# Fitting a minibinder to a Burkholderia NTF2 family protein

How does a binder grip a surface rich in alanines, which offer little to hold, and dotted with charged side chains that are content in water? That is the problem posed by this largely helical site on a nuclear transport factor 2 family protein from Burkholderia.

Target sequence: MNPSTPNAALHPWRDPHVPTRIDAQAWVDGLEAAWRARDVDAVAALFAPDAVYYQGPFGEPHRGPDAIRKHWIAVLDKQVDPHIWFDRAVQDSDRGVVEWWCILHDPETRVPRTGSGVLTMRFAADGRCTHFHEYWHRLVDTALPCPENWHA

Starting minibinder, 92 residues: SDSDSVRFLYVQIIPNEDGIHLVFVYRDDNDDLVYIRITLKDPDEDSKKILELAEKLRESDDPEERKRLLEEIEDIAEKSDVKYVRKRFKRR

Structure prediction before any mutation:
Amino acid sequence: MNPSTPNAALHPWRDPHVPTRIDAQAWVDGLEAAWRARDVDAVAALFAPDAVYYQGPFGEPHRGPDAIRKHWIAVLDKQVDPHIWFDRAVQDSDRGVVEWWCILHDPETRVPRTGSGVLTMRFAADGRCTHFHEYWHRLVDTALPCPENWHA
Amino acid sequence: SDSDSVRFLYVQIIPNEDGIHLVFVYRDDNDDLVYIRITLKDPDEDSKKILELAEKLRESDDPEERKRLLEEIEDIAEKSDVKYVRKRFKRR
């Protein structure tokens, strides 16, 4: 079966016409769950067909769910034993912001690294993300726990 | 909006070459993250019912209705031959 072609018997339900609600907190919960489950298809589904995804401000973005999926395959191939902390998302209309912290380990050497930063999102009316920006700092060779008062 | 039922329920319907994948995510009373994935490959009666319930769940604003719909979806998935995965991730 062609992945882009709906099955005739399943056409109405295979069409992504999904009733919509913008909910930044639910979106972030979905991202955390997909990350922890290593579910790259669920990651990709969080994004609109025309989405742009910036892993950093100075590189070329990933465009669309297929490119985002491939990016996350590569990301997850470089980490094991993730420890992930998201703060509560802040939402204003169709925009969301969330702080996060993680400790990741190299798959072969188990050497840790720590990441922390901010994700910004803009949402389409159907609740999928159209513009995604990662802003983060990295601490190599170190497993630094999220500070106890970081969420205060 | 907070009750003894599901909080922050997120629902995805993901069609691809392997079928239709449903993803449900919520936080339980302990603030643990619950992840449920159901894969629907064939348009049999169980799969059609699961999708119908999932669409109702996503559109519902009633926490008790969402809890009931998810329980019904999981009950059908457990008794059918659909692929059904449930994981729980501790807050910390």

All structures and binding changes here are computed, with each outcome reflecting how a model rates the candidate's interface, and nothing is measured. Substitutions are always in the binder, and each candidate is built on and compared with the best design so far.

## Glu17→Phe and Arg37→Leu

Problem: The binder's loop residue Glu17 has no steady contact, while Arg37, on strand 3, forms salt bridges with target Asp39 and Asp41. Are these substitutions a good or bad idea?

Solution: Bad idea. Predicted binding drops sharply, and the model cannot place the binder reliably. Leucine cannot pair with the aspartates, a plausible cause, though Phe17 may contribute.

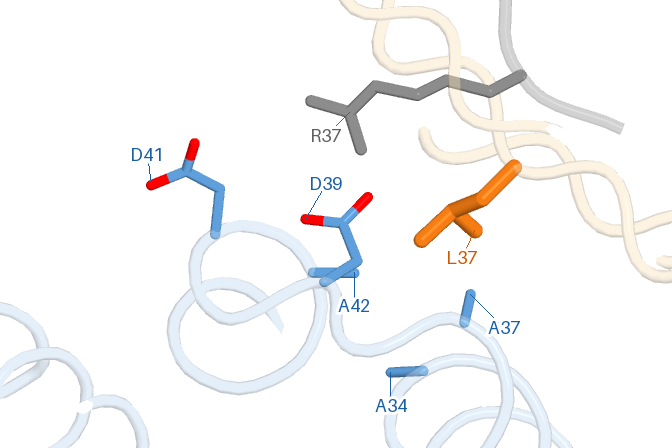
Arg37→Leu near target Asp39 and Asp41, with the old side chain gray, the new one orange and target residues blue. In every panel, a dashed line is a polar contact in that particular model; a bond that most other predictions lack is treated as absent in the text.

## Gln12→Ile, Arg27→Asn, Leu51→Lys and Phe89→Gln

Problem: Gln12 hydrogen-bonds to the backbone of target Ala42, and Arg27 pairs with target Asp29 and Glu32. Leu51 rests on target Trp13, and Phe89 on target Arg36 and Ala37. Does this candidate gain or lose affinity?

Solution: It loses heavily in the prediction, and no dependable pose emerges. Polar pairing and nonpolar packing are disturbed together, so no single substitution can be blamed.

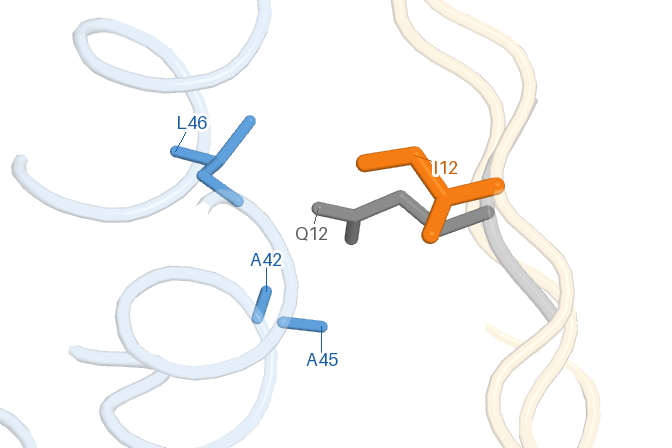
Gln12→Ile beside target Ala42, Ala45 and Leu46, with the candidate laid onto the earlier pose.

## Gln12→Leu and Asp42→Glu

Problem: Gln12, on strand 1, has its hydrogen bond to target Ala42, and the binder's loop residue Asp42 grazes target Trp13. Are these substitutions harmful or helpful?

Solution: Helpful, the model says, and both are carried forward. Leu12 packs against target Ala42 and Ala45, while Glu42 stays peripheral. Covering the alanine methyl groups probably repays the lost hydrogen bond, although the leucine is not tested alone.

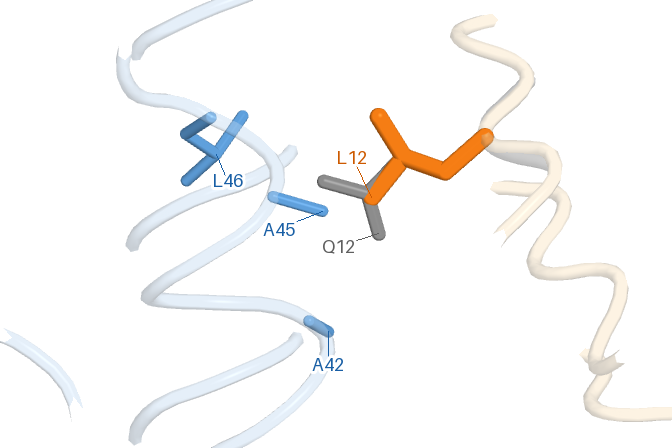
Gln12→Leu beside target Ala42, Ala45 and Leu46.

## Val25→Leu and Arg58→Tyr

Problem: Val25, on strand 2, sits against target Asp29, Gly30 and Ala33. Arg58, on helix 2, touches target Val18 and Thr20 and hydrogen-bonds to the former's backbone. Is it correct that this candidate outperforms the best design so far?

Solution: No, it is predicted to underperform. Tyr58 keeps those contacts and adds target His17, but Leu25 retains only target Gly30, and binder Tyr35 leaves target Ala33. The longer leucine may prop the sheet away from the helix.

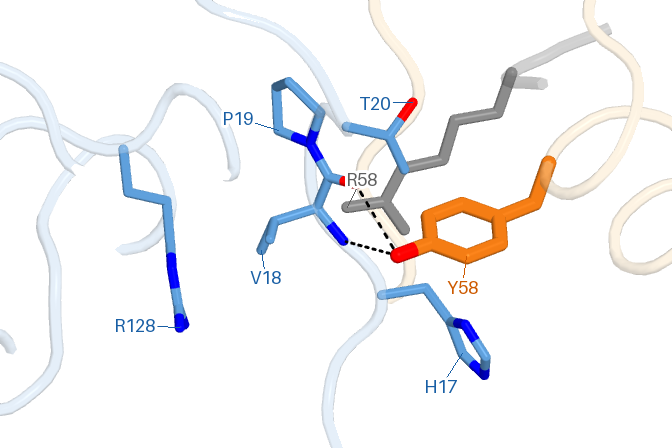
Arg58→Tyr near target His17, Val18 and Thr20.

## Leu33→Gly and Lys90→Gly

Problem: Leu33, on strand 3, covers target Asp29, Glu32 and Ala33, and the backbone of Lys90 hydrogen-bonds to target Arg36. Good idea or bad?

Solution: Bad; modelled binding falls steeply, leaving the pose uncertain. Glycine removes the leucine's packing surface and could loosen the chain at either position.

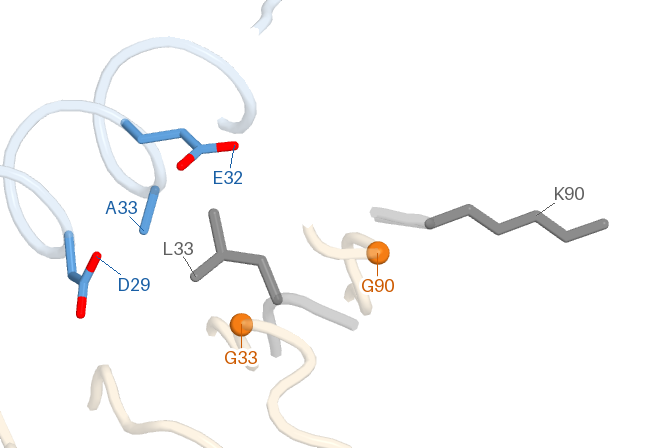
Leu33→Gly and Lys90→Gly, shown with target Asp29, Glu32 and Ala33.

## Arg27→Met and Tyr35→Asn

Problem: Arg27 bridges target Asp29 and Glu32. Tyr35 lies over target Ala33 and Ala37 and hydrogen-bonds to target Asp39. Is affinity gained or lost?

Solution: Much predicted affinity is lost, along with any trustworthy pose. Methionine lacks the charge, and asparagine lacks the ring and its reach. Either loss could explain the result.

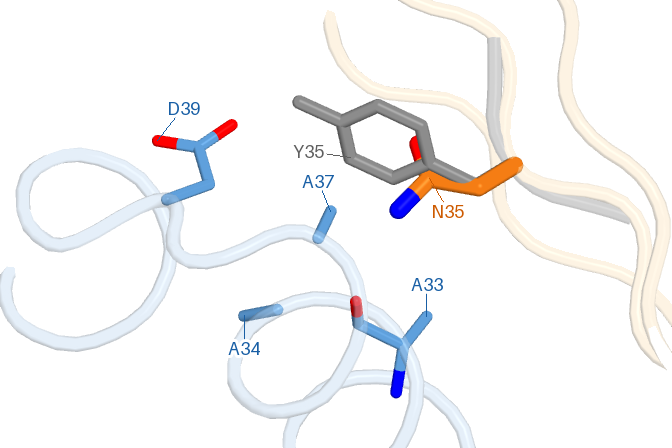
Tyr35→Asn near target Ala33, Ala37 and Asp39, with the candidate laid onto the earlier pose.

## Phe8→Arg, Asn16→Thr, Glu55→Arg and Arg58→Glu

Problem: Phe8 leans on target Gln25, Asn16 brushes target Asp41, Glu55 has no steady partner, and Arg58 meets target Val18 and Thr20. Is this set harmful or helpful?

Solution: Helpful by the prediction, so all four stay. The binder shifts, and Arg8 adds a salt bridge to target Asp23 while still touching target Gln25. The backbone of Glu58 bonds to target Arg21, whereas Thr16 and Arg55 make no lasting contact. Binder Leu12 now reaches target Leu46, and Arg37 loses target Asp41. The new charge pair is an attractive explanation, but the credit belongs to the set.

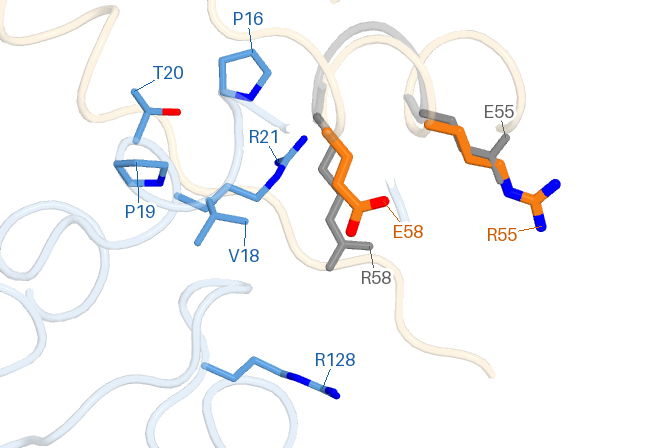
Arg58→Glu and Glu55→Arg, shown with target Val18, Thr20 and Arg21.

## Tyr10→Leu

Problem: Tyr10, on strand 1, contacts target Ala26, Trp27 and Leu46 and hydrogen-bonds to the backbone of target Gly127. Does the candidate outperform the best design so far?

Solution: Yes, it is predicted to bind better, and Leu10 is kept. It gives up the hydrogen bond and packs on target Gly30 and Leu46. A compact aliphatic side chain apparently fits here more comfortably than a ring.

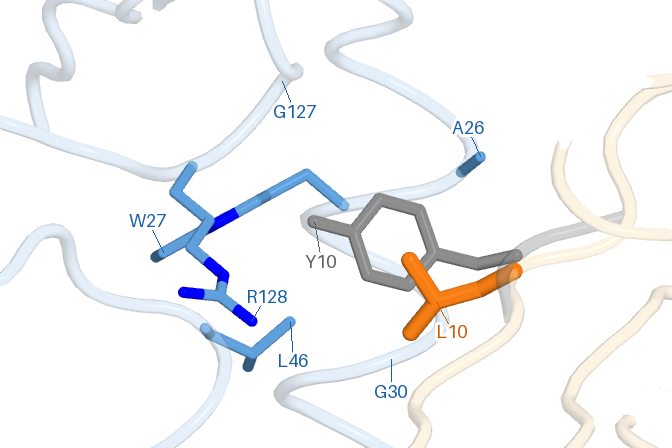
Tyr10→Leu among target Ala26, Trp27, Gly30 and Leu46.

## Ile14→Lys

Problem: Ile14, further along strand 1, rests on target Ala45. Is lysine a good or bad idea?

Solution: A bad one, as computed binding drops. The pose moves, and Lys14 only skims target Ala44 and Ala45. Alanines offer its charge no partner, so packing is probably lost for nothing in return.

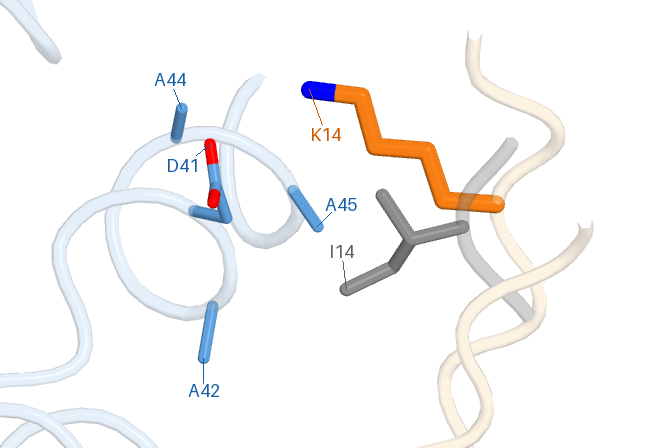
Ile14→Lys near target Ala44 and Ala45.

## Leu10→Phe and Arg92→Gln

Problem: Leu10 touches target Gly30 and Leu46, and the terminal Arg92 lies against target Trp85. Does affinity rise or fall?

Solution: It falls a long way in the model. The binder shifts, Phe10 adds target Ala26 and Trp27, and Gln92 makes hydrogen bonds with target Ile84 and Trp85. More contact need not mean a better fit. Trouble from the ring would agree with the tyrosine result, though Gln92 may share responsibility.

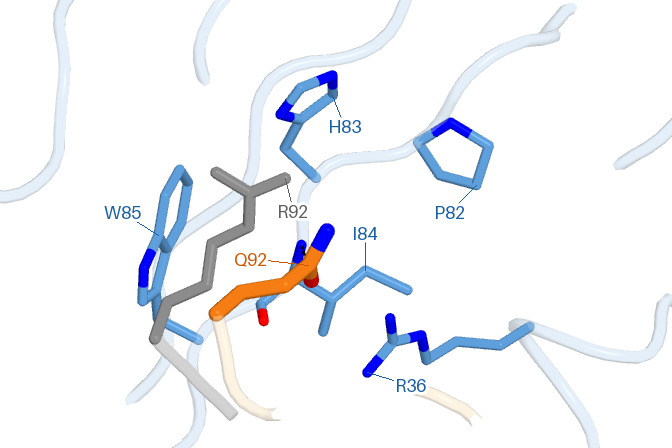
Arg92→Gln near target His83, Ile84 and Trp85.

## Leu33→Phe

Problem: Leu33 packs on target Asp29, Glu32 and Ala33. Is phenylalanine harmful or helpful?

Solution: Very harmful, according to the prediction. Phe33 also reaches target Arg36, but binder Val25 loses target Asp29 and binder Arg27 loses its salt bridge to target Glu32. The ring seems to disrupt its neighbours' contacts.

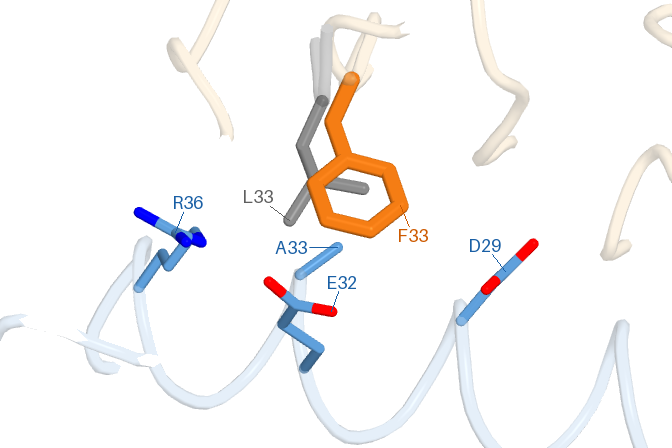
Leu33→Phe beside target Asp29, Glu32, Ala33 and Arg36.

## Leu12→Lys and Arg91→Leu

Problem: Leu12 covers target Ala42, Ala45 and Leu46, and Arg91 hydrogen-bonds to target His151. Is it correct that this candidate binds better?

Solution: No, it is expected to bind less well. In a shifted pose, Lys12 loses target Ala42, Leu91 only grazes the target, and binder Arg92 leaves target Trp85. Binder Arg37 regains target Asp41, but a charge on the nonpolar patch and the loosened tail probably cost more.

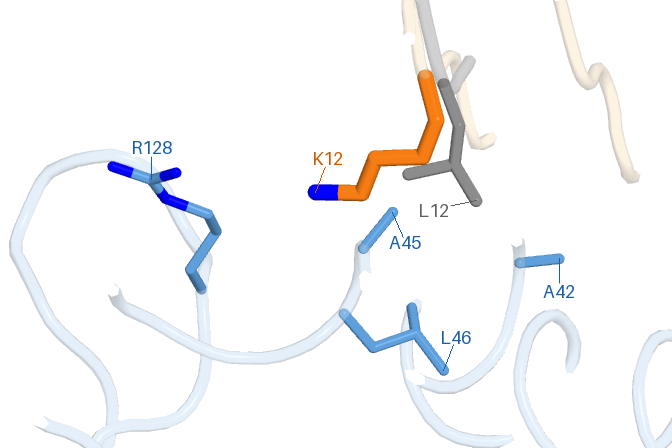
Leu12→Lys beside target Ala42, Ala45 and Leu46.

## Glu58→Arg and Arg92→Gly

Problem: Glu58 now only brushes target Arg21, and Arg92 packs on target Trp85. Good idea or bad?

Solution: Neither, really. Predicted binding holds steady, and the pair is not kept. The pose adjusts, with Arg58 meeting target Pro19 and Thr20, and Gly92 bonding through its backbone to target His83 and Ile84. Neither original side chain looks essential, unless the effects cancel.

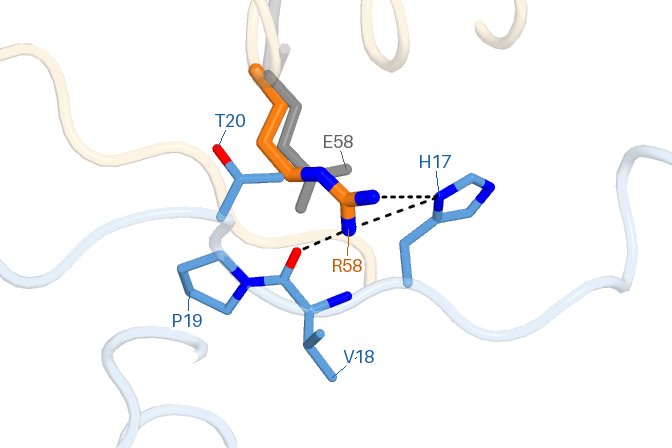
Glu58→Arg near target Pro19 and Thr20, with the old binder laid onto the new pose.

## Leu12→Lys and Leu33→Phe

Problem: Leu12 sits on target Ala42, Ala45 and Leu46, and Leu33 on target Asp29, Glu32 and Ala33. Is affinity gained or lost?

Solution: Lost, by a wide predicted margin. The binder moves, Lys12 makes only glancing contact, Phe33 misses target Ala33, and binder Val25 again loses target Asp29. Phe33 alone already gives a large drop, so the lysine's share is unclear.

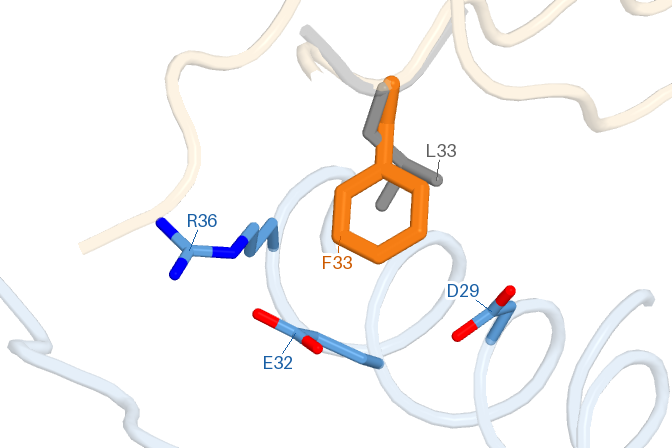
Leu33→Phe near target Asp29, Glu32 and Arg36, with the old binder laid onto the new pose.

## Val6→Met and Arg37→Lys

Problem: Val6, on helix 1, has no steady contact, and Arg37 by now scarcely reaches target Asp39. Harmful or helpful?

Solution: Helpful in the model, and both are carried forward. Lys37 forms a salt bridge with target Asp39, while Met6 finds no partner. Binder Ile14 gains target Ala42, and binder Leu10 loses target Leu46. The better-placed positive charge is the likelier cause, though it is not isolated.

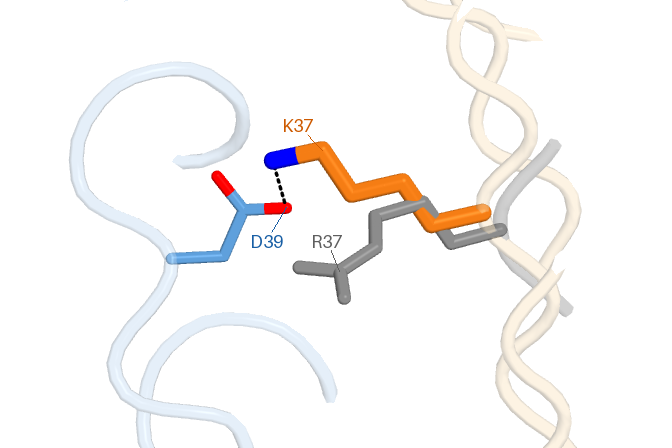
Arg37→Lys beside target Asp39.

## Asp61→Val and Arg92→Ile

Problem: The loop residue Asp61 no longer has a steady partner, and Arg92 packs on target Trp85 and bonds to it through its own backbone. Does this candidate outperform the best design so far?

Solution: No, it is predicted to underperform. Ile92 keeps the same contacts and Val61 makes none, so the contacts do not explain the decline.

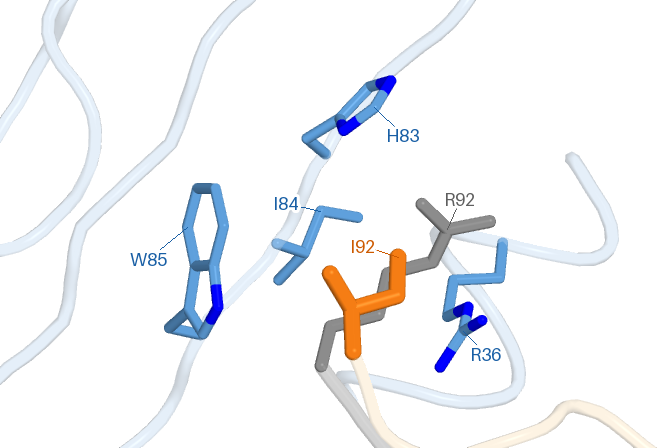
Arg92→Ile near target Arg36, His83, Ile84 and Trp85.

## What this target wants

The best design overall is the candidate that adds Val6→Met and Arg37→Lys. It also carries Phe8→Arg, Tyr10→Leu, Gln12→Leu, Asn16→Thr, Asp42→Glu, Glu55→Arg and Arg58→Glu. It is predicted to bind far better than the start, with a confidently modelled interface.

Final sequence: SDSDSMRRLLVLIIPTEDGIHLVFVYRDDNDDLVYIKITLKEPDEDSKKILELARKLEESDDPEERKRLLEEIEDIAEKSDVKYVRKRFKRR

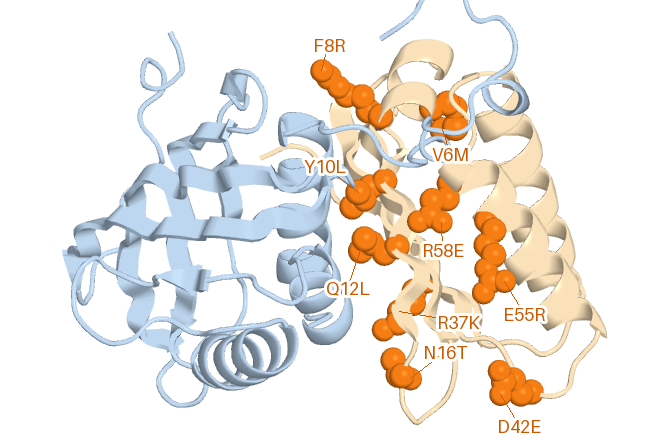
The final complex, with the target pale blue, the binder pale orange and side chains that differ from the start as orange spheres.

The predictions favor moderately sized aliphatic side chains over the target's helices: binder Leu12 and Ile14 on the patch around target Ala42 and Ala45, binder Val25 and Leu33 around target Ala33, and leucine over tyrosine at binder position 10. Binder Tyr35 and Phe89 supply rings near target Ala37, and the binder's tail holds target Arg36 and Trp85 through backbone hydrogen bonds.

They also favor positive charges facing the acids, with binder Arg8 at target Asp23, binder Arg27 at target Asp29 and Glu32, and binder Lys37 at target Asp39. Much of this evidence comes from grouped substitutions.

The clearest things to avoid in the binder are phenylalanine at 33 and lysine at 14. Less directly, the predictions argue against lysine at 12, a ring at 10, and stripping the charge from 27 or 37.